Interviewer: The target is the ABC-type transport auxiliary lipoprotein component domain-containing protein from Nitratiruptor, and the binder is an antibody Fv. Residues are numbered sequentially along each chain.

Target: MRFVWLIALLMMGCAQKVYHQPYIETTAHYHTKIFIGVADVELPDYLLIDKILVQEESERFIDFALAGEPDELLTKRLIAYLRSYLGNENVLHYPWEGDKVPRCIVKLHVDAIYIHADQLVIEGYYFDKKFVVKKDLQENIQQTFDSALQNLYAMVAKDVAKRCLHKKIDAN

Starting design, VH and VL: VH: QVKLVQSGAEVKKPGASVKVSCKASGYIFTKFTYAWVRQAPGQGLEWIGEIQLYKGKINYAQKFQGRATMTADTSTSTVYMELSSLRSEDTAVYYCARGGRSSGYYGVWGQGTTVTVSS VL: DIQMTQSPSSLSASVGDRVTITCQASQDIFNFLNWYQQKPGKAPKLLIYYAFALQSGVPSRFSGSGSGTDYTFTISSLQPEDIATYYCQQDHNYPRTFGGGTKVEIK

This is the structural model for those sequences.
């Protein structure tokens, strides 16, 4: 349970708050080969920087850095989560090259990330469904966000299974 | 807040070219997609093309391929559209619009630039 | 190219009426469908994106619905300031394409 890269990070000192990609569930719930497109996650303008801004109930923001562009990271993590949850390597970034027709396209919109009543809140929609994900604040805002994001991705994955999958036994 | 300000009206003769500018306010200029849309008098909206600045990708409607050229200048936060070999049917109001990062829904529009092509 | 067929081309309604405009795509556009309002001499204004998402600052009397190839825009209670031409537009594929527009007038 010791990572050599964790030791290297500690030895380099603490320059800023940097998070790796969100946690991914590794347990597959299905097995399918249908093509599912994942469009770029849509973020409001204030989140299109190299960090996540969380609006407090005042007009202030709390931030934490990401290792890359937020929309790209959230998109890659969503794809990885859906691949793992669905047992399906044909969950791909959309649009793609060629003539493959997707069964579904997943477009996740995040409208706001804020703190309310001691909870981190993520609001948005996907498909035709509005969502609100809430997570009780912990000392580490980045850990709170990662937990909220996992709950969101689990919701998306369950709805993708309901809307896009047919129950099939994969012969190949 | 992002704001798009376009260059002034143009009067051109058939066969000439026109270059319309669209200046964006804001230091996040390169993170978005910009489109050009025109509207002939009394007509609907016609999509010309779109430039994705963060990837440097450009797409044109087939009708304008070979006549329209879209460019950008990041030092001035300005996008351009040049239309060559003008004809009278190119008389229109030309709008620039900002989409999302890669999304083509246009939440911010310029004021429009009237281009009149007449002999 | 994805063709967008918008209906009706014009309509007249009284203040307070429910107004419905439809848009049909030539293929599945996976909810990548947007609605714009344009008043004479003005640039278009985005009202709805992703078929049903209300743009910030847009009154709640505007709504969108639909899926696949068939989409609907609704004004629940027409107001005098809603007199405009309305356009649908898909952003599923390139080129982006607009519907022909629907001119909304007061009786």
């Amino acid at each position: 349970m010791r990572f050599v890269w964790l030791i290297a990070l500690l030895m380099m000192g603490c320059a800023q708050k940097v998070y790796h990609q969100p946690y991914i569930e590794t347990t597959a719930h299905y097995h399918t080969k249908i093509f599912i497109g994942v469009a770029d996650v849509e973020l409001p303008d204030y989140l299109l920087i190299d960090k996540i801004l969380v609006q407090e109930e005042s007009e202030r923001f709390i931030d934490f850095a990401l290792a890359g562009e937020p929309d790209e990271l959230l998109t890659k993590r969503l794809i990885a989560y859906l691949r793992s949850y669905l047992g399906n390597e044909n969950v791909l970034h959309y649009p793609w090259e060629g003539d493959k027709v997707p069964r579904c396209i997943v477009k996740l919109h995040v409208d706001a990330i804020y703190i309310h009543a001691d909870q981190l809140v993520i609001e948005g929609y996907y498909f035709d469904k509005k969502f609100v994900v809430k997570k009780d604040l912990q000392e580490n805002i980045q850990q709170t966000f990662d937990s909220a994001l996992q709950n969101l991705y689990a919701m998306v994955a369950k709805d993708v299974a309901k809307r896009c999958l047919h129950k099939k036994i994969d012969a190949n | 807040q992002v704001k798009l300000v376009q260059s002034g009206a143009e009067v051109k003769k058939p066969g000439a070219s026109v270059k319309v500018s669209c200046k964006a306010s804001g230091y996040i200029f390169t993170k978005f997609t910009y489109a050009w849309v025109r509207q002939a008098p009394g007509q609907g909206l016609e999509w010309i093309g779109e430039i994705q600045l963060y990837k440097g990708k450009i797409n044109y409607a087939q009708k304008f391929q070979g006549r329209a050229t879209m460019t950008a200048d990041t030092s001035t936060s300005t996008v351009y559209m040049e239309l060559s070999s003008l004809r009278s049917e190119d008389t229109a109001v030309y709008y620039c619009a900002r989409g999302g990062r890669s999304s083509g829904y246009y939440g911010v529009w310029g004021q429009g630039t009237t281009v009149t092509v007449s002999s | 190219d994805i063709q967008m067929t918008q209906s009706p081309s014009s309509l007249s309604a009284s203040v307070g009426d429910r107004v419905t405009i439809t848009c049909q795509a030539s293929q599945d556009i996976f909810n990548f469908l947007n609605w714009y309002q344009q008043k004479p001499g003005k640039a278009p204004k985005l009202l709805i994106y992703y078929a049903f998402a209300l743009q910030s600052g847009v009154p709640s009397r505007f709504s969108g619905s639909g899926s696949g190839t068939d989409y609907t825009f609704t004004i629940s209670s027409l107001q005098p300031e809603d007199i405009a031409t309305y356009y649908c537009q898909q952003d599923h594929n390139y080129p982006r394409t607009f519907g022909g527009g629907t001119k909304v007038e007061i009786k």

Every structure and every outcome here is computed; no experiment has yet tested any of these effects. The first edit is K31R in VH. What does the lysine do before it changes?

Designer: VH Lys31 forms a salt bridge with the target's Glu69, hydrogen-bonds to the backbone of Leu48 and packs against Leu48. With arginine there, the design ranks lower than the start, which remains the running best. The model doesn't settle on a reliable placement for Arg31, so its contacts can't be read. Since the positive charge is kept, charge alone probably isn't enough here; the bulkier arginine may fit less well.

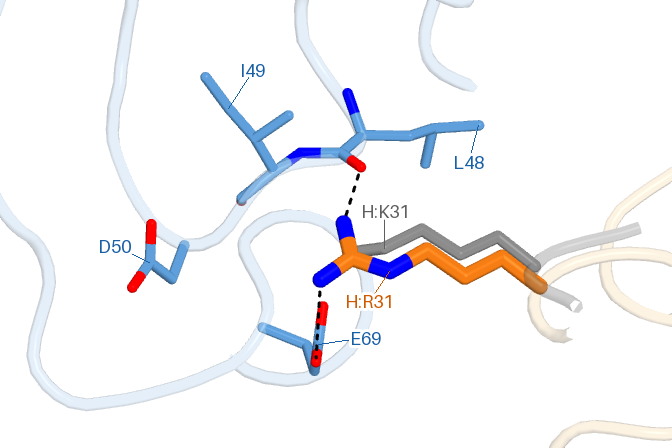
VH K31R beside the target's Leu48, Ile49, Asp50 and Glu69, with the old side chain in gray, the new one in orange and the target in blue. The close-ups each come from a single predicted structure, whose polar contacts are dashed; the discussion ignores those that don't recur across predictions.

Interviewer: Two VL edits come together next, Y50N and F52L, on the starting design. What do those aromatics touch?

Designer: VL Tyr50 packs on the target's Lys107, His109, Tyr125 and Phe127, while VL Phe52 packs on Tyr125, Phe127 and Asp128. The double edit is expected to be a far weaker binder, so it is dropped. Neither new residue has a dependable modelled position. Two aromatic rings are lost from an aromatic patch, which plausibly hurts, but this design can't say which loss matters more.

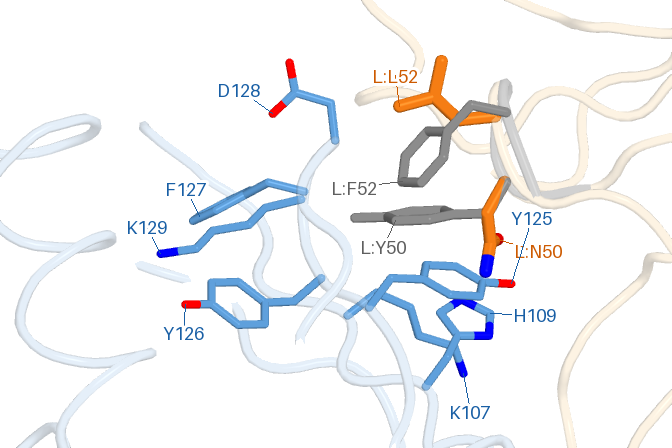
VL Y50N and F52L laid onto the earlier design's pose, near the target's Lys107, His109, Tyr125, Tyr126, Phe127, Asp128 and Lys129.

Interviewer: Back to VH Lys31, with its contacts to Glu69 and Leu48. The edit is K31W, again on the start. How does it fare?

Designer: It is a far poorer predicted binder, and the start stays in place. Trp31 has no trustworthy pose. Tryptophan is large and carries no charge, so it can't replace the salt bridge to the target's Glu69, a likely part of the cost.

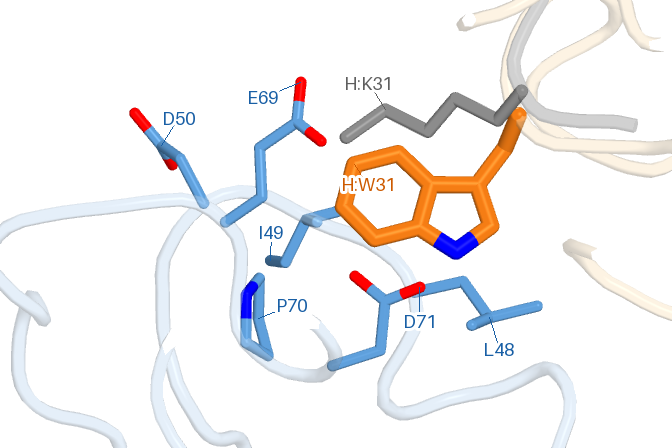
VH K31W beside the target's Leu48, Ile49, Asp50, Glu69, Pro70 and Asp71.

Interviewer: Then K31W in VH is paired with Y50L in VL. Lys31 has its polar contacts, and Tyr50 lies across Lys107, His109, Tyr125 and Phe127. What does the pair do?

Designer: The modelled interaction gets much weaker, and the running best is unchanged. Neither substituted residue is placed with confidence. K31W alone already ranks far lower on this background, so the share due to Y50L stays unknown.

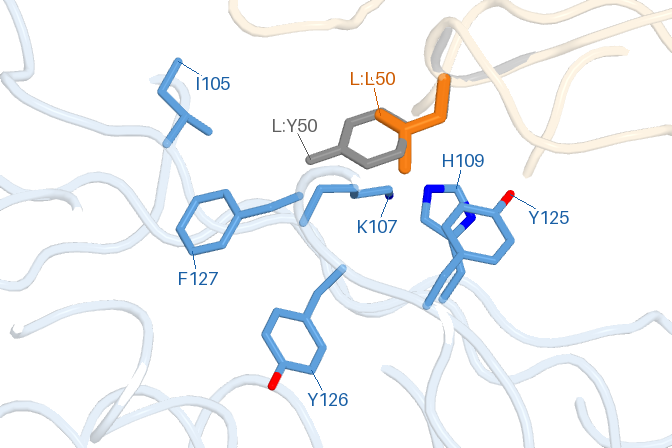
VL Y50L, from the paired design, laid onto the earlier design's pose near the target's Ile105, Lys107, His109, Tyr125, Tyr126 and Phe127.

Interviewer: The next edit to the start is Y105W in VH. What is Tyr105 doing?

Designer: It packs on the target's Glu42 and hydrogen-bonds to it. The edit is predicted to improve binding, and Trp105 is carried forward in a new running best. The tryptophan keeps the packing on Glu42 but loses the hydrogen bond. The larger aromatic surface may compensate, though the listed contacts don't really explain the gain.

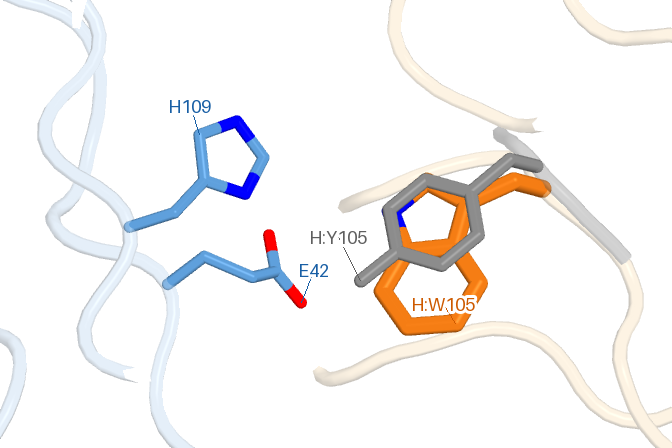
VH Y105W near the target's Glu42 and His109.

Interviewer: With Trp105 in place, VL gets H92L. What is His92 touching?

Designer: Only the target's Tyr94, by packing. The leucine design ranks higher and becomes the running best. Leu92 still packs on Tyr94, and a greasy side chain probably suits that aromatic neighbor better than a polar histidine. Changes appear elsewhere too: VH Ser103 gains a hydrogen bond to Lys107, VL Phe30 reaches Cys104 and VL Phe32 reaches Ala39, while VL Tyr49 loses its packing on His109.

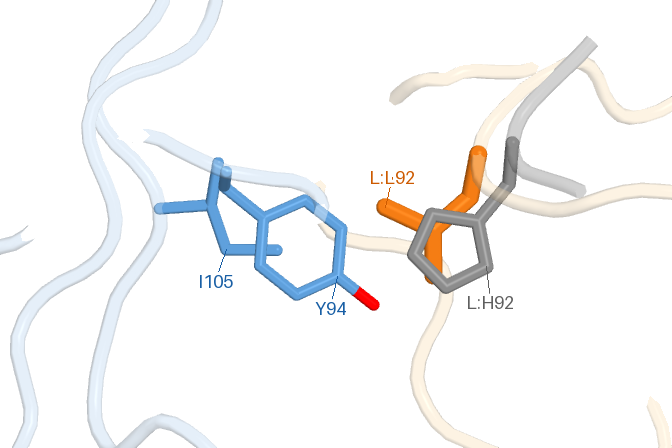
VL H92L near the target's Tyr94 and Ile105.

Interviewer: K31W in VH returns, now with Trp105 and Leu92 present. Lys31 still has its salt bridge to Glu69 and its contacts with Leu48. Does the new background change the answer?

Designer: No. It is again expected to be a much weaker binder, and the running best keeps its lysine. This time the tryptophan is placed, and it packs on Leu48. The salt bridge to Glu69 and the hydrogen bond to the Leu48 backbone are both gone, so packing alone apparently doesn't pay for the lost polar contacts.

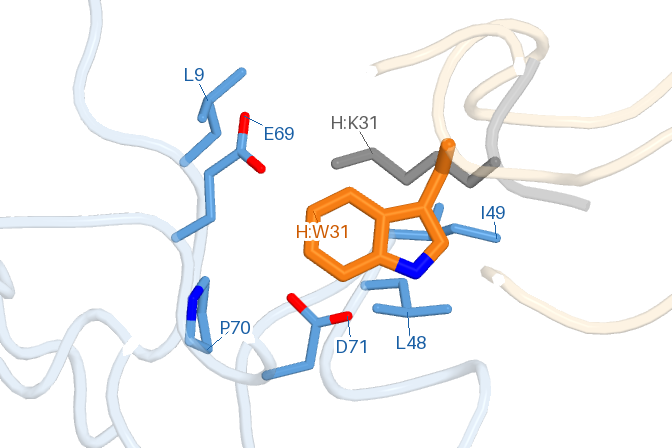
VH K31W near the target's Leu9, Leu48, Ile49, Glu69, Pro70 and Asp71.

Interviewer: Now L92Y in VL, replacing the leucine that packs on Tyr94. What happens?

Designer: The design is a poorer predicted binder, so Leu92 stays. Locally the tyrosine looks richer: it packs on Tyr94 and Ile105 and hydrogen-bonds to Tyr94. VH Tyr54 also gains contacts with Glu72. But VL Asn93 loses its hydrogen bond to Tyr94, and Phe30 and Phe32 lose Cys104 and Ala39. The bulkier, more polar side chain may disturb its neighbors.

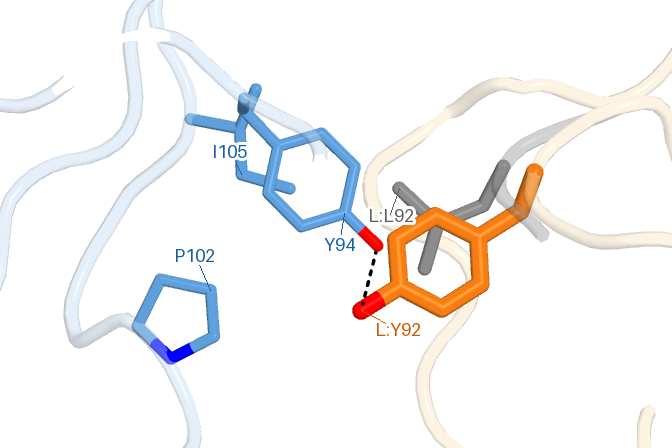
VL L92Y near the target's Tyr94, Pro102 and Ile105.

Interviewer: Next is N31R in VL. What does Asn31 contribute?

Designer: Very little, just a marginal contact with the target's Phe127. The edit ranks about level with the running best and isn't carried forward. Arg31 does pack on Phe127, but it also brings a positive charge close to the target's Arg163. That repulsion may cancel the added packing.

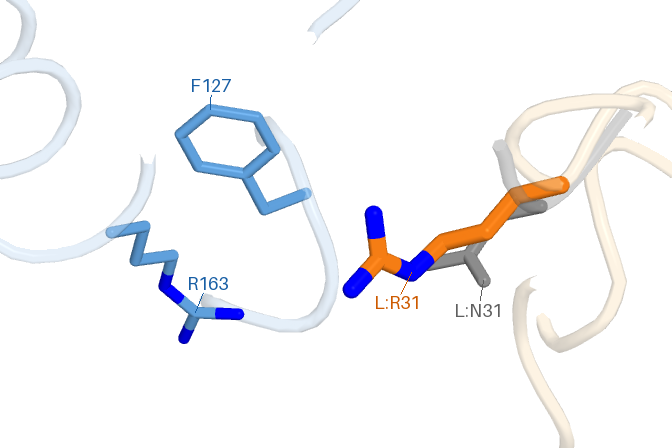
VL N31R near the target's Phe127 and Arg163.

Interviewer: The same position gets a different residue, N31Y, together with F52W, both in VL. Asn31 hardly meets Phe127, and Phe52 packs on Tyr125, Phe127 and Asp128. The outcome?

Designer: The modelled interaction gets stronger, and both edits enter the running best. Tyr31 packs on Phe127 and Asp128. Trp52 packs on Tyr125, Asp128 and Lys130, and hydrogen-bonds to the backbone of Phe127. VH Ser103 drops its hydrogen bond to Lys107. Added aromatic surface is a reasonable explanation, but the two edits arrive together and the credit can't be divided.

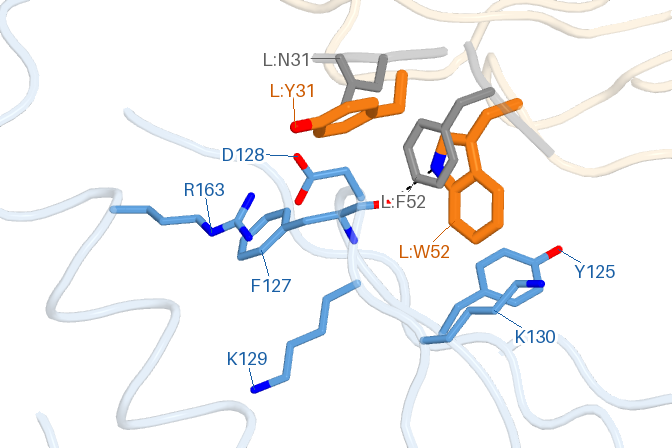
VL N31Y and F52W near the target's Tyr125, Phe127, Asp128, Lys129, Lys130 and Arg163.

Interviewer: In VH, F32Y adds a hydroxyl to a phenylalanine that packs on Asp45 and Leu48. Does that register?

Designer: Hardly; the design ranks about the same, and Phe32 is retained. Tyr32 hydrogen-bonds to the target's Asp45 and still packs on Leu48, but no longer packs on Asp45. One kind of contact seems to be traded for another.

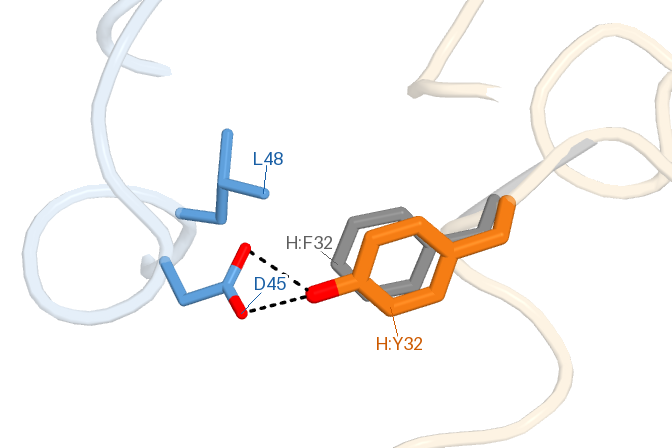
VH F32Y near the target's Asp45 and Leu48.

Interviewer: Y50N in VL now comes alone. In the running best, Tyr50 packs on Lys107, His109, Tyr125, Tyr126 and Phe127, and hydrogen-bonds to the Phe127 backbone. How does asparagine do?

Designer: It is predicted to impair binding, so the tyrosine stays. Asn50 keeps the hydrogen bond to the Phe127 backbone but packs only on Tyr125. Losing the broad aromatic contact is the likely cost. Here the edit is isolated, so it is unfavorable in its own right.

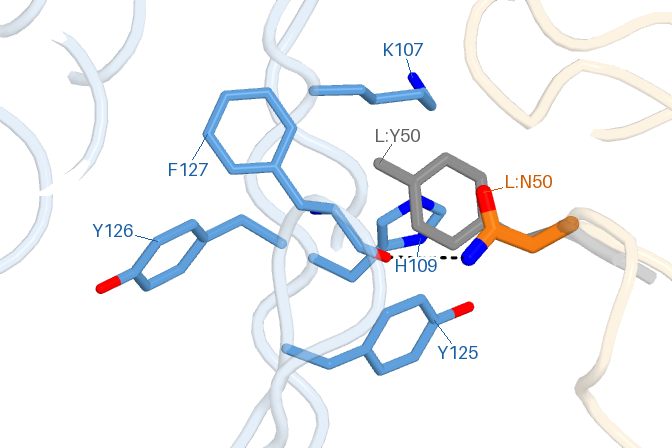
VL Y50N near the target's Lys107, His109, Tyr125, Tyr126 and Phe127.

Interviewer: VL F32Y is next. Phe32 packs on Ala39, Ile105 and Lys107. Is a hydroxyl tolerated there?

Designer: Not well: the edit ranks lower, and Phe32 remains. Tyr32 packs only on Ile105, losing Ala39 and Lys107. A polar group probably sits poorly beside such hydrophobic neighbors as Ala39 and Ile105.

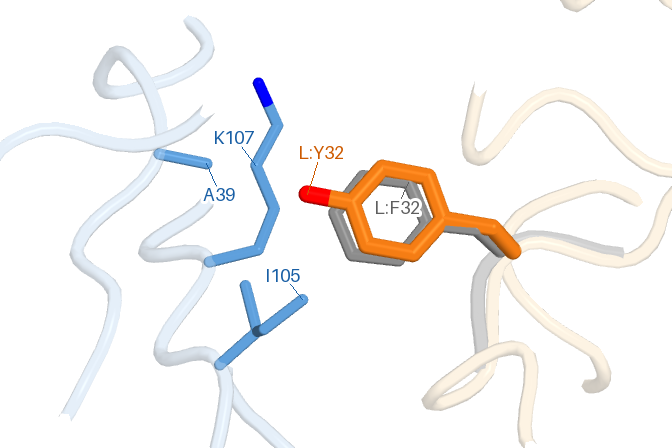
VL F32Y near the target's Ala39, Ile105 and Lys107.

Interviewer: And F32Y combined with D28S, both in VL? Phe32 has the contacts just described; what about Asp28?

Designer: Asp28 has no steady contact with the target. The pair is expected to be a weaker binder than the running best, which doesn't change. Ser28 also makes no steady contact, while Tyr32 packs on Ile105 and Lys107 but not Ala39. VH Ser102 loses its hydrogen bond to Asp40. F32Y is unfavorable alone, and adding D28S doesn't bring the design back to the running best.

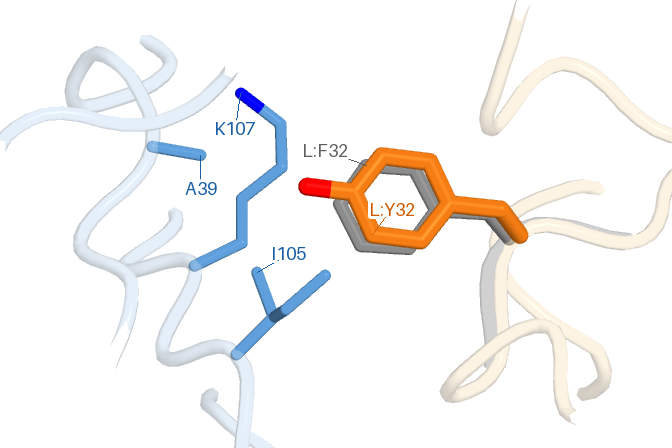
VL F32Y, from the design that also carries D28S, near the target's Ala39, Ile105 and Lys107.

Interviewer: Then F30I in VL, one hydrophobic residue for another. What does Phe30 hold?

Designer: It packs on Pro102, Arg103, Cys104 and Ile105. With isoleucine the design ranks far lower, and Phe30 stays. Ile30 has no reliable modelled pose. Isoleucine is greasy but smaller and not aromatic, so the ring's broad surface may be what this strand edge needs.

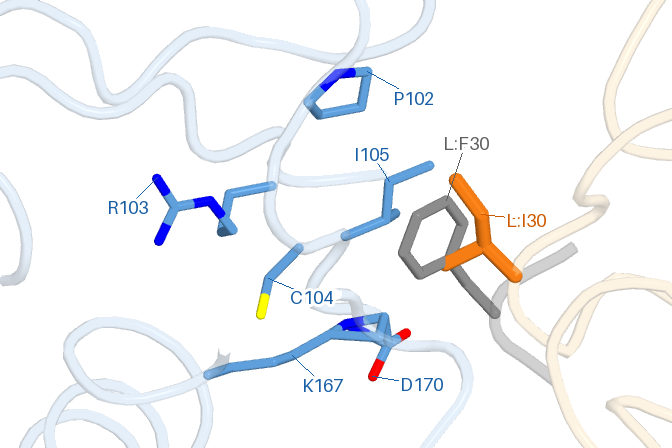
VL F30I near the target's Pro102, Arg103, Cys104, Ile105, Lys167 and Asp170.

Interviewer: R101A in VH removes a long charged side chain. What is Arg101 touching?

Designer: It forms salt bridges with Glu69 and Asp71 and packs on Leu48 and Asp71. The alanine design is a far poorer predicted binder and is set aside. Ala101 touches only Leu48, the whole pose shifts, and VL Tyr31 loses Asp128. Losing a positive charge that faces two acids is the likely main cause.

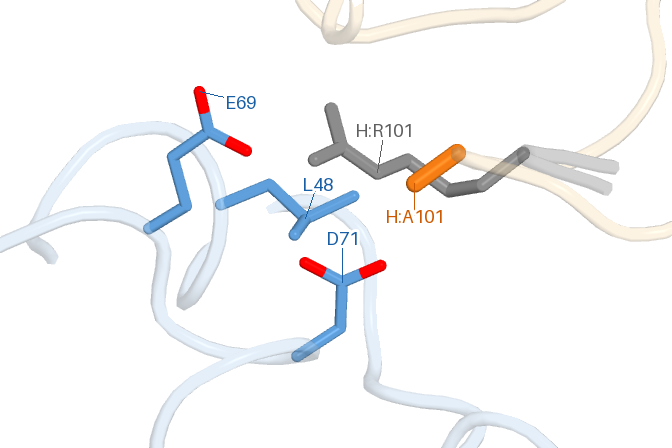
VH R101A near the target's Leu48, Glu69 and Asp71.

Interviewer: So which design stands at the end?

Designer: The one with Y105W in VH and N31Y, F52W and H92L in VL. It ranks far higher than the start, and its predicted interface is confident.

Final design, VH and VL: VH: QVKLVQSGAEVKKPGASVKVSCKASGYIFTKFTYAWVRQAPGQGLEWIGEIQLYKGKINYAQKFQGRATMTADTSTSTVYMELSSLRSEDTAVYYCARGGRSSGWYGVWGQGTTVTVSS VL: DIQMTQSPSSLSASVGDRVTITCQASQDIFYFLNWYQQKPGKAPKLLIYYAWALQSGVPSRFSGSGSGTDYTFTISSLQPEDIATYYCQQDLNYPRTFGGGTKVEIK

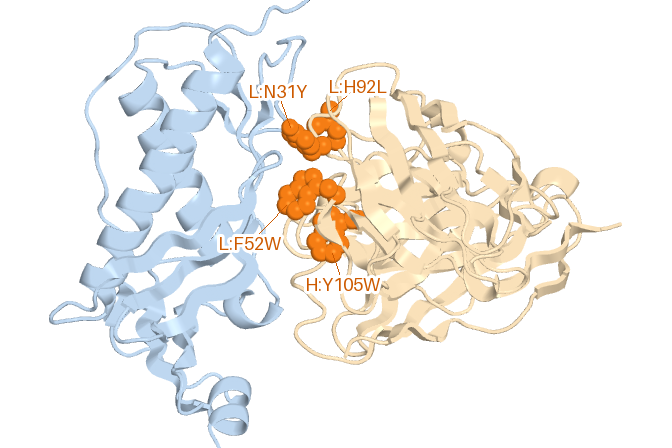
The whole final complex, with the target in pale blue, the binder in pale orange and the side chains that differ from the start as orange spheres.

Interviewer: What does this target want from a binder?

Designer: The predictions favor two kinds of surface. VH meets an acidic region, where positive charge suits. Lys31 serves Glu69 and Leu48, and both arginine and tryptophan rank lower there. Arg101 serves Glu69 and Asp71, and alanine is costly. Arg98 and Lys55 also pair with Asp45 and Asp40, though neither is tested. Position 32 accepts phenylalanine or tyrosine about equally, and tryptophan is favored over tyrosine at 105.

VL meets a more hydrophobic, aromatic region, where broad rings suit. Phe30 and Phe32 are best left alone: isoleucine at 30 and tyrosine at 32 both rank lower. Tyr50 should keep its ring, since asparagine does worse. Leucine at 92 is favored over histidine or tyrosine. Tyr31 and Trp52 help as a pair, with their separate shares unknown.

What to avoid is stripping positive charge from VH 31 or 101, shrinking the rings at VL 30 or 50, adding a hydroxyl at VL 32, and expecting much from a positive charge at VL 31, near the target's Arg163. An extra contact is no guarantee either: L92Y gains a hydrogen bond and still ranks lower.